Editing a minibinder against a nucleoplasmin core domain-containing protein

The target is a nucleoplasmin core domain-containing protein from Neobatrachia.

Target sequence: MISRASFSLSSIHSVASARQVCEIWGCELSSSCRKFLFEPEDEYVVHLLGLWTICLGDAEDKTHVIAVESEQTHGQPVPIASLHPSLLPMVNIHGLEITPPVTFLLTSGSGPVYISGQHVTLEDNLDFSQEESVHLGPF

Starting binder sequence: SLSFEERLDIIEQRINEVSARLAAAGGASEETERLMSALSLQSMLLRKVFKRTGKASPEAIERFKRVYRYVQALEEELAQ

This is the structural model for those sequences.
Amino acid sequence: MISRASFSLSSIHSVASARQVCEIWGCELSSSCRKFLFEPEDEYVVHLLGLWTICLGDAEDKTHVIAVESEQTHGQPVPIASLHPSLLPMVNIHGLEITPPVTFLLTSGSGPVYISGQHVTLEDNLDFSQEESVHLGPF
Amino acid sequence: SLSFEERLDIIEQRINEVSARLAAAGGASEETERLMSALSLQSMLLRKVFKRTGKASPEAIERFKRVYRYVQALEEELAQ
């Protein structure tokens, strides 16, 4: 045989597709709920939380401090916004991306504070349309 | 028999070897590159969850079998 091994899709069929699912995301912090944990349930897809804005609702006229805690912050709360209804009631933090799990904290002030962004899911959609069982032996 | 962690070690190595063979053969089709990316990603996620939980849940085992099947198919195609 003089033909070299050629990798063709005829025997495997095109079985993977990359999908990016983007959904509007938001949460609220207040004196009654000072922490919000975002932890998506499906651990077998990649999740990314991209933030847009942090803003105050009808809040007391005092400084509000919002922090974030994740693996990217080495488990330490890092302030990401300092807001005040009379001075700076919102901030654009577009471009801040965080890998869940992530905890948002209202470390000062009583809120309400609204955080908005997008939740991006990257699916690896391997095609398992054929029922398939491989023999792996005992685990 | 092999532990789940040992199986992860092996499949990660096999994925790396397939990638190297495809590069040596002048690259792969777009579809094959997508499959390789998906296999690498799923392998990484299986490892991440295993490190967190210490267990091979039924879902983890099912996903491992899917990765294994496609790696095996790729290896068979490269052997032709």

All structures and binding effects described here are computed predictions, not laboratory measurements.

The first candidate makes two edits to the binder, V49K in helix 2 and R69T in helix 3, and its predicted binding is weaker. Originally, V49 rests against the target's E43 and Y44, and R69 against its E132 and V134. The model cannot place the edited binder reliably, so there are no new contacts to explain the loss. The starting sequence remains the working design.

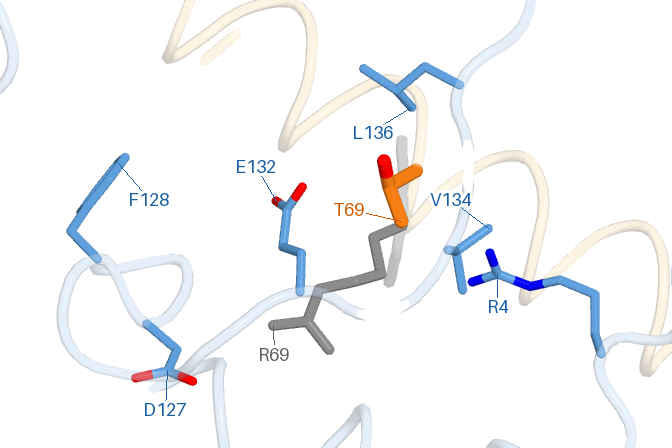
R69T near target residues F128, E132 and V134, with the old side chain in gray, the new one in orange and the target's residues in blue. Here and below, any dashes link polar atoms that lie close in one sampled model; some don't hold up in repeat predictions, and the text doesn't count them.

Where A73F is made in helix 3, modelled affinity is about the same. The small alanine touches the target's I12, while the larger phenylalanine finds no lasting partner, and binder E77 loses its hydrogen bond to target S11. Extra hydrophobic surface probably offers little unless it can be buried. The edit is dropped.

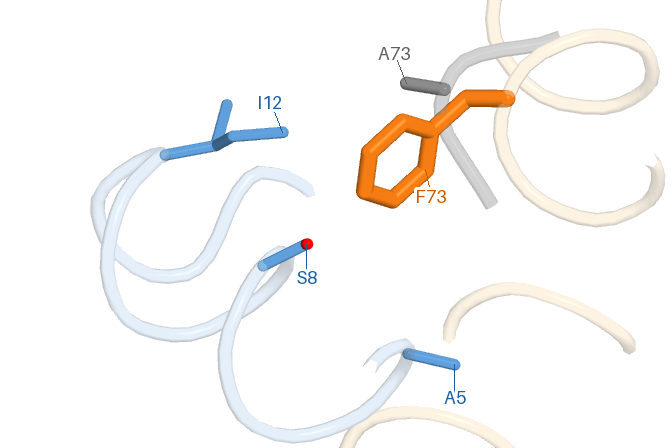
A73F with target residues A5, S8 and I12.

Against the working design, L46W in helix 2 with R63Y in helix 3 lowers predicted affinity. Both original side chains lie against the target's Y44. Two bulky rings may crowd that tyrosine, but the candidate has no dependable bound structure in which to check. Neither edit is kept.

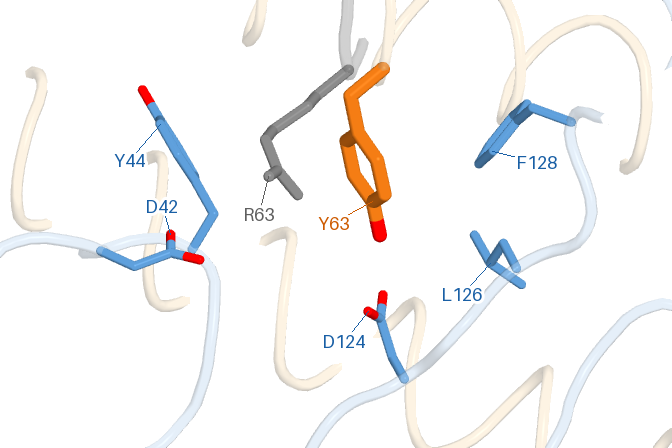
R63Y overlaid on the earlier pose, near target residues D42, Y44 and L126.

After R69H and Y70R, both in helix 3, computed binding moves neither up nor down to speak of. R69 had touched the target's E132 and V134, while Y70 sat against its I12, L126 and F128 and hydrogen-bonded to its D127 backbone. Neither replacement holds a contact. The binder shifts, however, and new packing on target V15 and F7 may compensate. The working design stands.

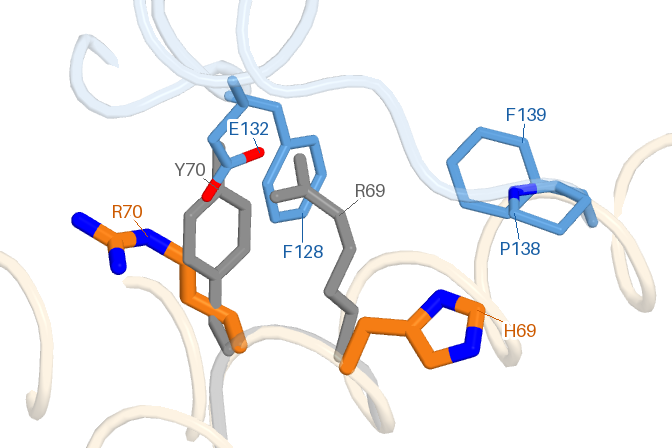
R69H and Y70R with target residues F128, E132 and F139.

Predicted binding after pairing Y70R with R52K in helix 2 is about the same. Lysine keeps the salt bridge that R52 made with target E43 and adds one to target E39, while R70 gives up the tyrosine's contacts and only grazes target L126. Gains and losses may cancel as the binder repositions. This pair is also set aside.

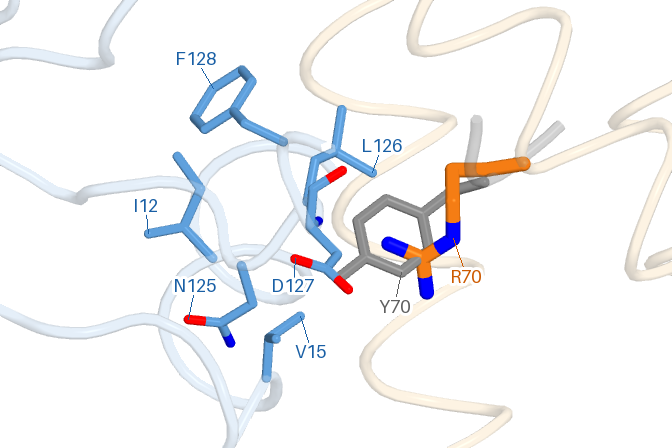
Y70R with target residues I12, L126, D127 and F128.

Where Q42R in helix 2 and R63K in helix 3 are made together, predicted affinity climbs sharply. Q42 had offered a hydrogen bond to the backbone of target Y44. In the shifted complex, R42 lies along the target's D124 and L126 and forms salt bridges with its D124 and D127. K63 keeps the old contact with target Y44 and also pairs with D127.

The likely explanation is that positive side chains now meet an acidic stretch of the target, although this candidate cannot divide the credit between them. Both edits enter the working design.

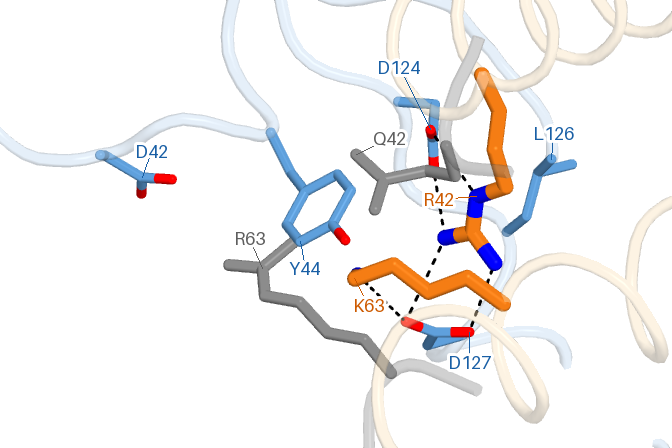
Q42R and R63K with target residues Y44, D124, L126 and D127.

With this working design as the baseline, L35Y in helix 2 keeps modelled affinity roughly level. Leucine touched the target's A16, whereas tyrosine reaches its S129 and hydrogen-bonds to its Q130 backbone. The accompanying shift costs contacts with target I12, H13 and S17, which suggests an even trade. Leucine stays.

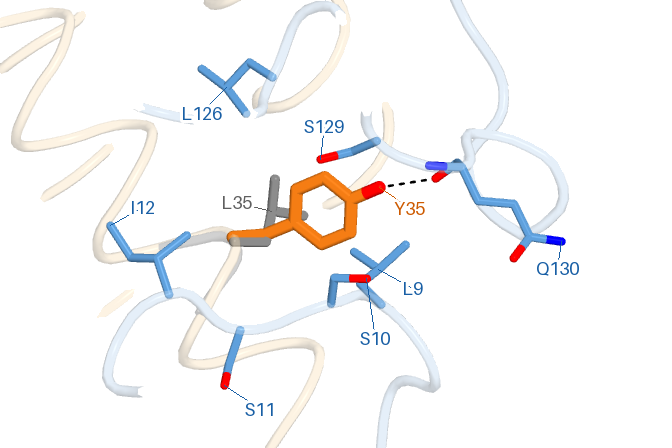
L35Y with target residues I12, S129 and Q130.

Per the model, E77I in helix 3 leaves binding about where it was. The glutamate lay against target L9, and the isoleucine instead meets target F139, a natural partner for a hydrophobic side chain. The complex rearranges, gaining contacts with the target's F7 but losing others at its H13, A16 and S17. The edit is not carried forward.

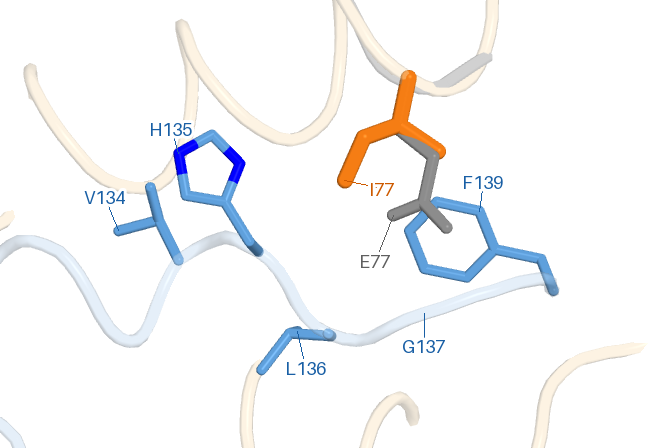
E77I with target residues V134, L136 and F139.

Binding after R52Y in helix 2 and A60L in helix 3 is predicted to be far weaker. Tyrosine cannot replace the salt bridge from R52 to target E43, and leucine adds bulk where A60 only brushed target Y44. Either could be responsible, and the model settles on no convincing complex. Both are discarded.

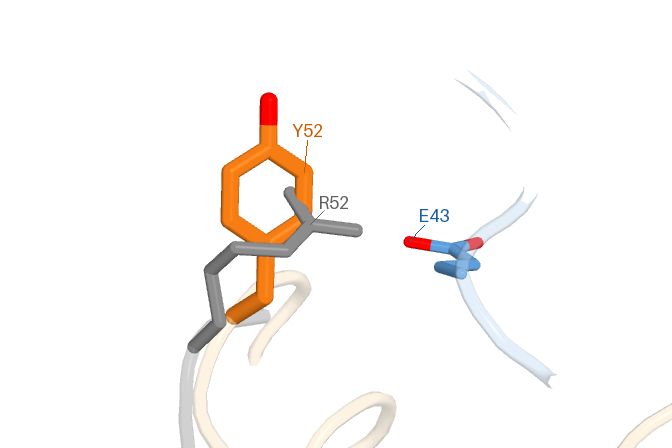
R52Y overlaid on the earlier pose, beside target residue E43.

Where K63R and L74V are made in helix 3, computed affinity slips. Arginine at 63 still touches target Y44 but lacks the lysine's salt bridge to target D127. L74 had packed against target L9, while the shorter valine only skims the target's F7 and I12. The lost bridge suggests that two positive side chains need not be interchangeable, though the lost packing may matter too. K63 and L74 stay.

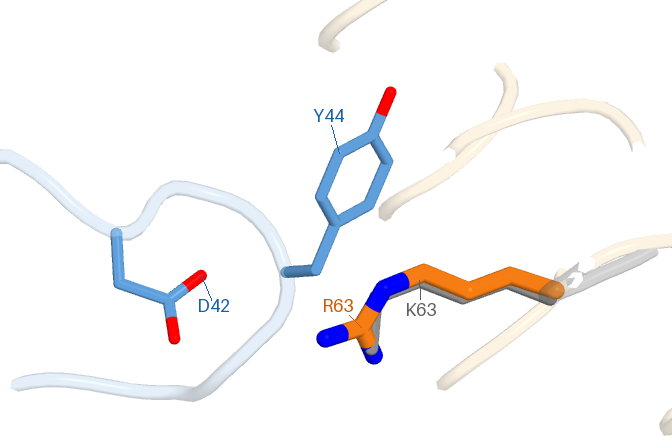
K63R with target residues D42 and Y44.

Compared with the working design, L45F in helix 2 greatly lowers predicted affinity. Leucine and phenylalanine both sit against the target's Y44, V45 and V46, so the partners alone do not explain the drop. The binder does move, and its A38 loses touch with target S17, perhaps because the rigid ring fits this patch less well. Leucine is retained.

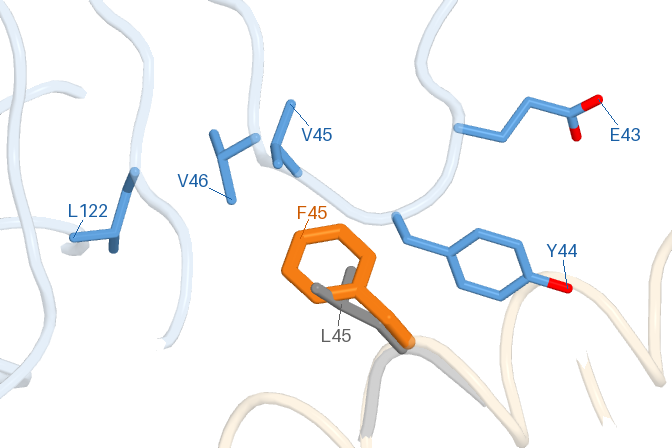
L45F with target residues Y44, V45 and V46.

After A38S and V49R, both in helix 2, modelled binding moves steeply downward. A38 had nestled against the target's S17 and L126, and V49 against its E43 and Y44. Both edits put polar groups at nonpolar packing positions, a plausible cost even with an acidic residue close to the new arginine. No trustworthy complex emerges to confirm this, and the pair is dropped.

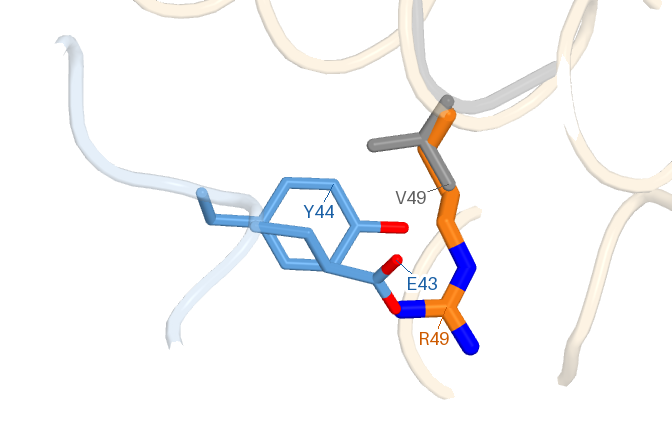
V49R overlaid on the earlier pose, near target residues E43 and Y44.

Expected binding after A38W and R42H in helix 2 is much weaker. Tryptophan trades the alanine's partners for the target's A18, L122 and D124. Histidine touches the target's V46 and L122, but it is shorter than arginine and mostly uncharged, and the salt bridges from position 42 to target D124 and D127 vanish. That loss is a likely cause, though the bulky tryptophan may contribute. Neither edit is kept.

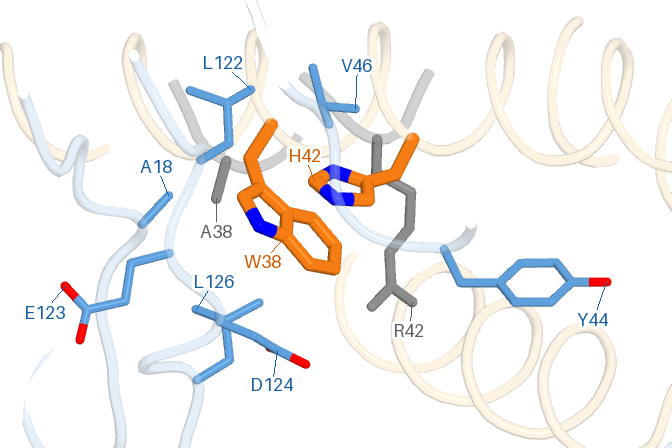
A38W and R42H with target residues A18, V46, L122 and D124.

Where A38S is combined with L45V in helix 2, predicted affinity falls a long way. Valine may be too short to cover the target's Y44, V45 and V46 as leucine does, and serine brings a hydroxyl to the spot beside target S17 and L126. The binder's placement becomes uncertain, so these remain inferences. The working design is unchanged.

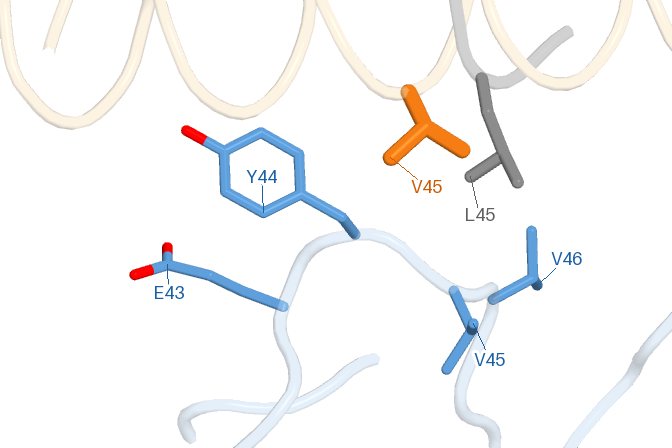
L45V with target residues Y44, V45 and V46.

Relative to the working design, E76S in helix 3 keeps computed affinity near baseline. Neither glutamate nor serine makes a consistent contact with the target, which fits a position that contributes little directly. Elsewhere, binder S29 gains a backbone hydrogen bond to target F7, and binder L41 leaves target V46. The edit is not adopted.

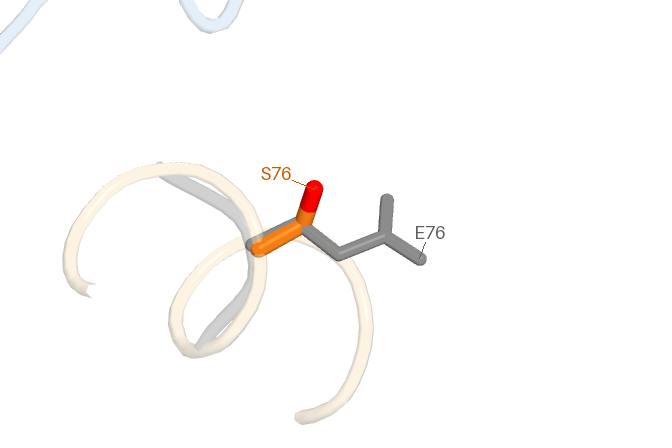
E76S, with no target residue near enough to be drawn.

Per the model, binding after E31S in helix 2 hardly moves. The glutamate touched target H13, and the shorter serine has no regular partner. Contacts with the target's I12, A16 and S17 also go as the binder shifts, hinting that this part of the interface is fairly forgiving. E31 stays.

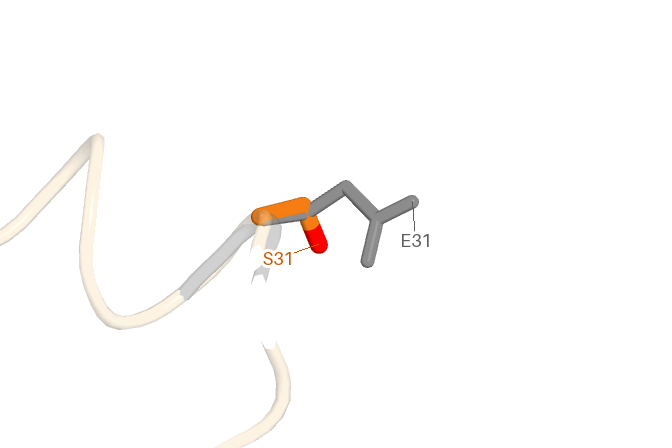
E31S, with no target residue within drawing range.

Predicted binding after R66K in helix 3 is stronger. Arginine lay against target L126 and hydrogen-bonded to its backbone. Lysine keeps the packing but exchanges the hydrogen bond for a salt bridge with target E131, and the adjusted pose lets binder E77 hydrogen-bond to target S11. The binder's charge is unchanged, so the benefit probably comes from where that charge now sits. R66K joins the working design.

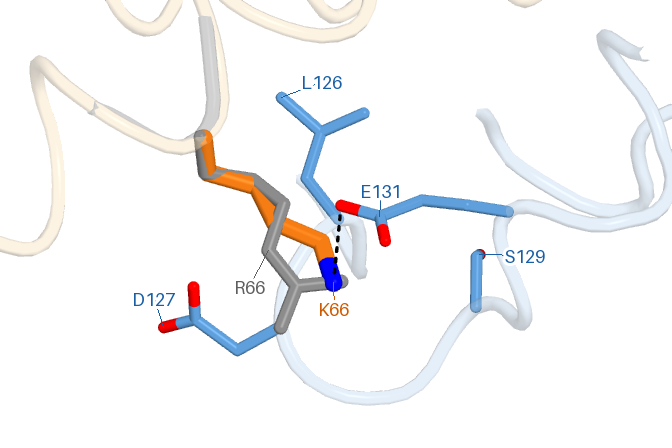
R66K with target residues L126, D127 and E131.

Where A38I in helix 2 and Y70F in helix 3 are made, modelled affinity declines. Isoleucine adds target A18 and D124 to the alanine's partners, and phenylalanine keeps the tyrosine's contact with target L126 while adding target I12. However, binder R42 no longer packs against target D124, and binder L41 leaves target L122 and E123. The branched isoleucine may be crowding its neighbors, though Y70F cannot be cleared. Both are dropped.

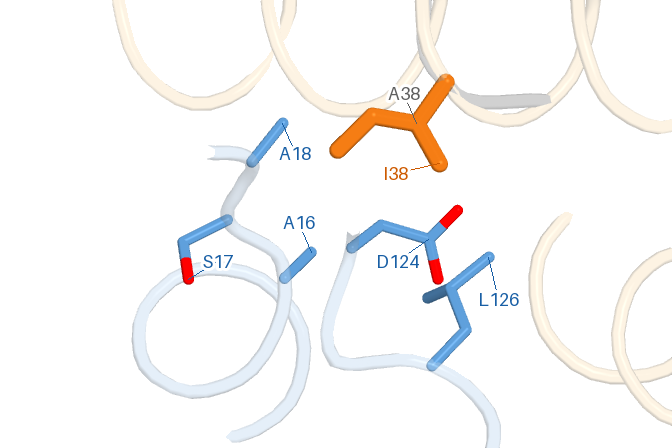
A38I with target residues S17, A18, D124 and L126.

With the working design as the baseline, R42Q in helix 2 sharply lowers predicted affinity. The restored glutamine returns to its hydrogen bond with the target's Y44 backbone, giving up the arginine's salt bridges to target D124 and D127. Because this edit comes alone, it shows that R42 itself matters to the prediction, most likely through those charge pairs. Arginine is retained.

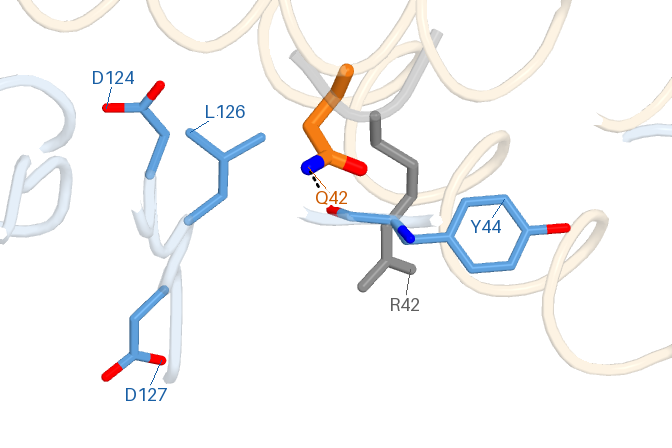
R42Q with target residues Y44, D124, L126 and D127.

The best design overall carries Q42R, R63K and R66K. It is predicted to bind far better than the starting binder, and the model has moderate confidence in its interface.

Final binder sequence: SLSFEERLDIIEQRINEVSARLAAAGGASEETERLMSALSLRSMLLRKVFKRTGKASPEAIEKFKKVYRYVQALEEELAQ

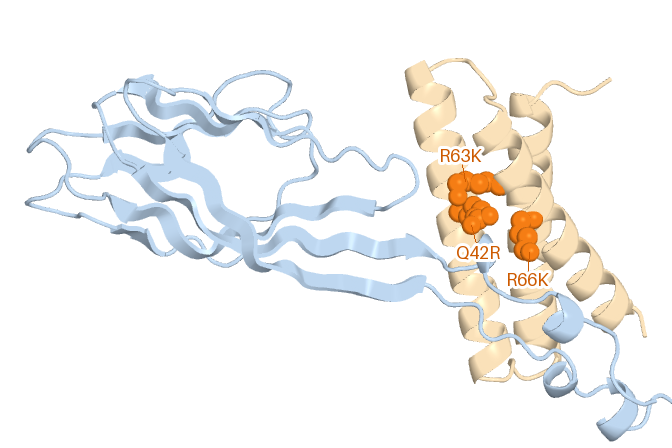
The whole final complex, with the target in pale blue, the binder in pale orange and the side chains changed by Q42R, R63K and R66K as orange spheres.

Against this target, the predictions favor well-placed positive charge on binder helices 2 and 3, facing the target's D124, D127 and E131. Arginine at binder position 42 and lysine at 66 each have the support of a single-edit comparison. Lysine at 63 and a positive residue at 52, opposite target E43, also appear useful, although these positions were only edited in pairs.

The predictions also favor modestly sized nonpolar side chains along helix 2: leucine at 45 against the target's Y44, V45 and V46 and, less certainly, alanine at 38 and valine at 49. The single edits at binder positions 31, 35, 73, 76 and 77 make little computed difference. The clearest things to avoid are losing the arginine at 42 and putting phenylalanine at 45. The paired edits add more tentative warnings against bulkier side chains around target Y44, a long positive residue at binder position 49, and a larger or polar one at 38.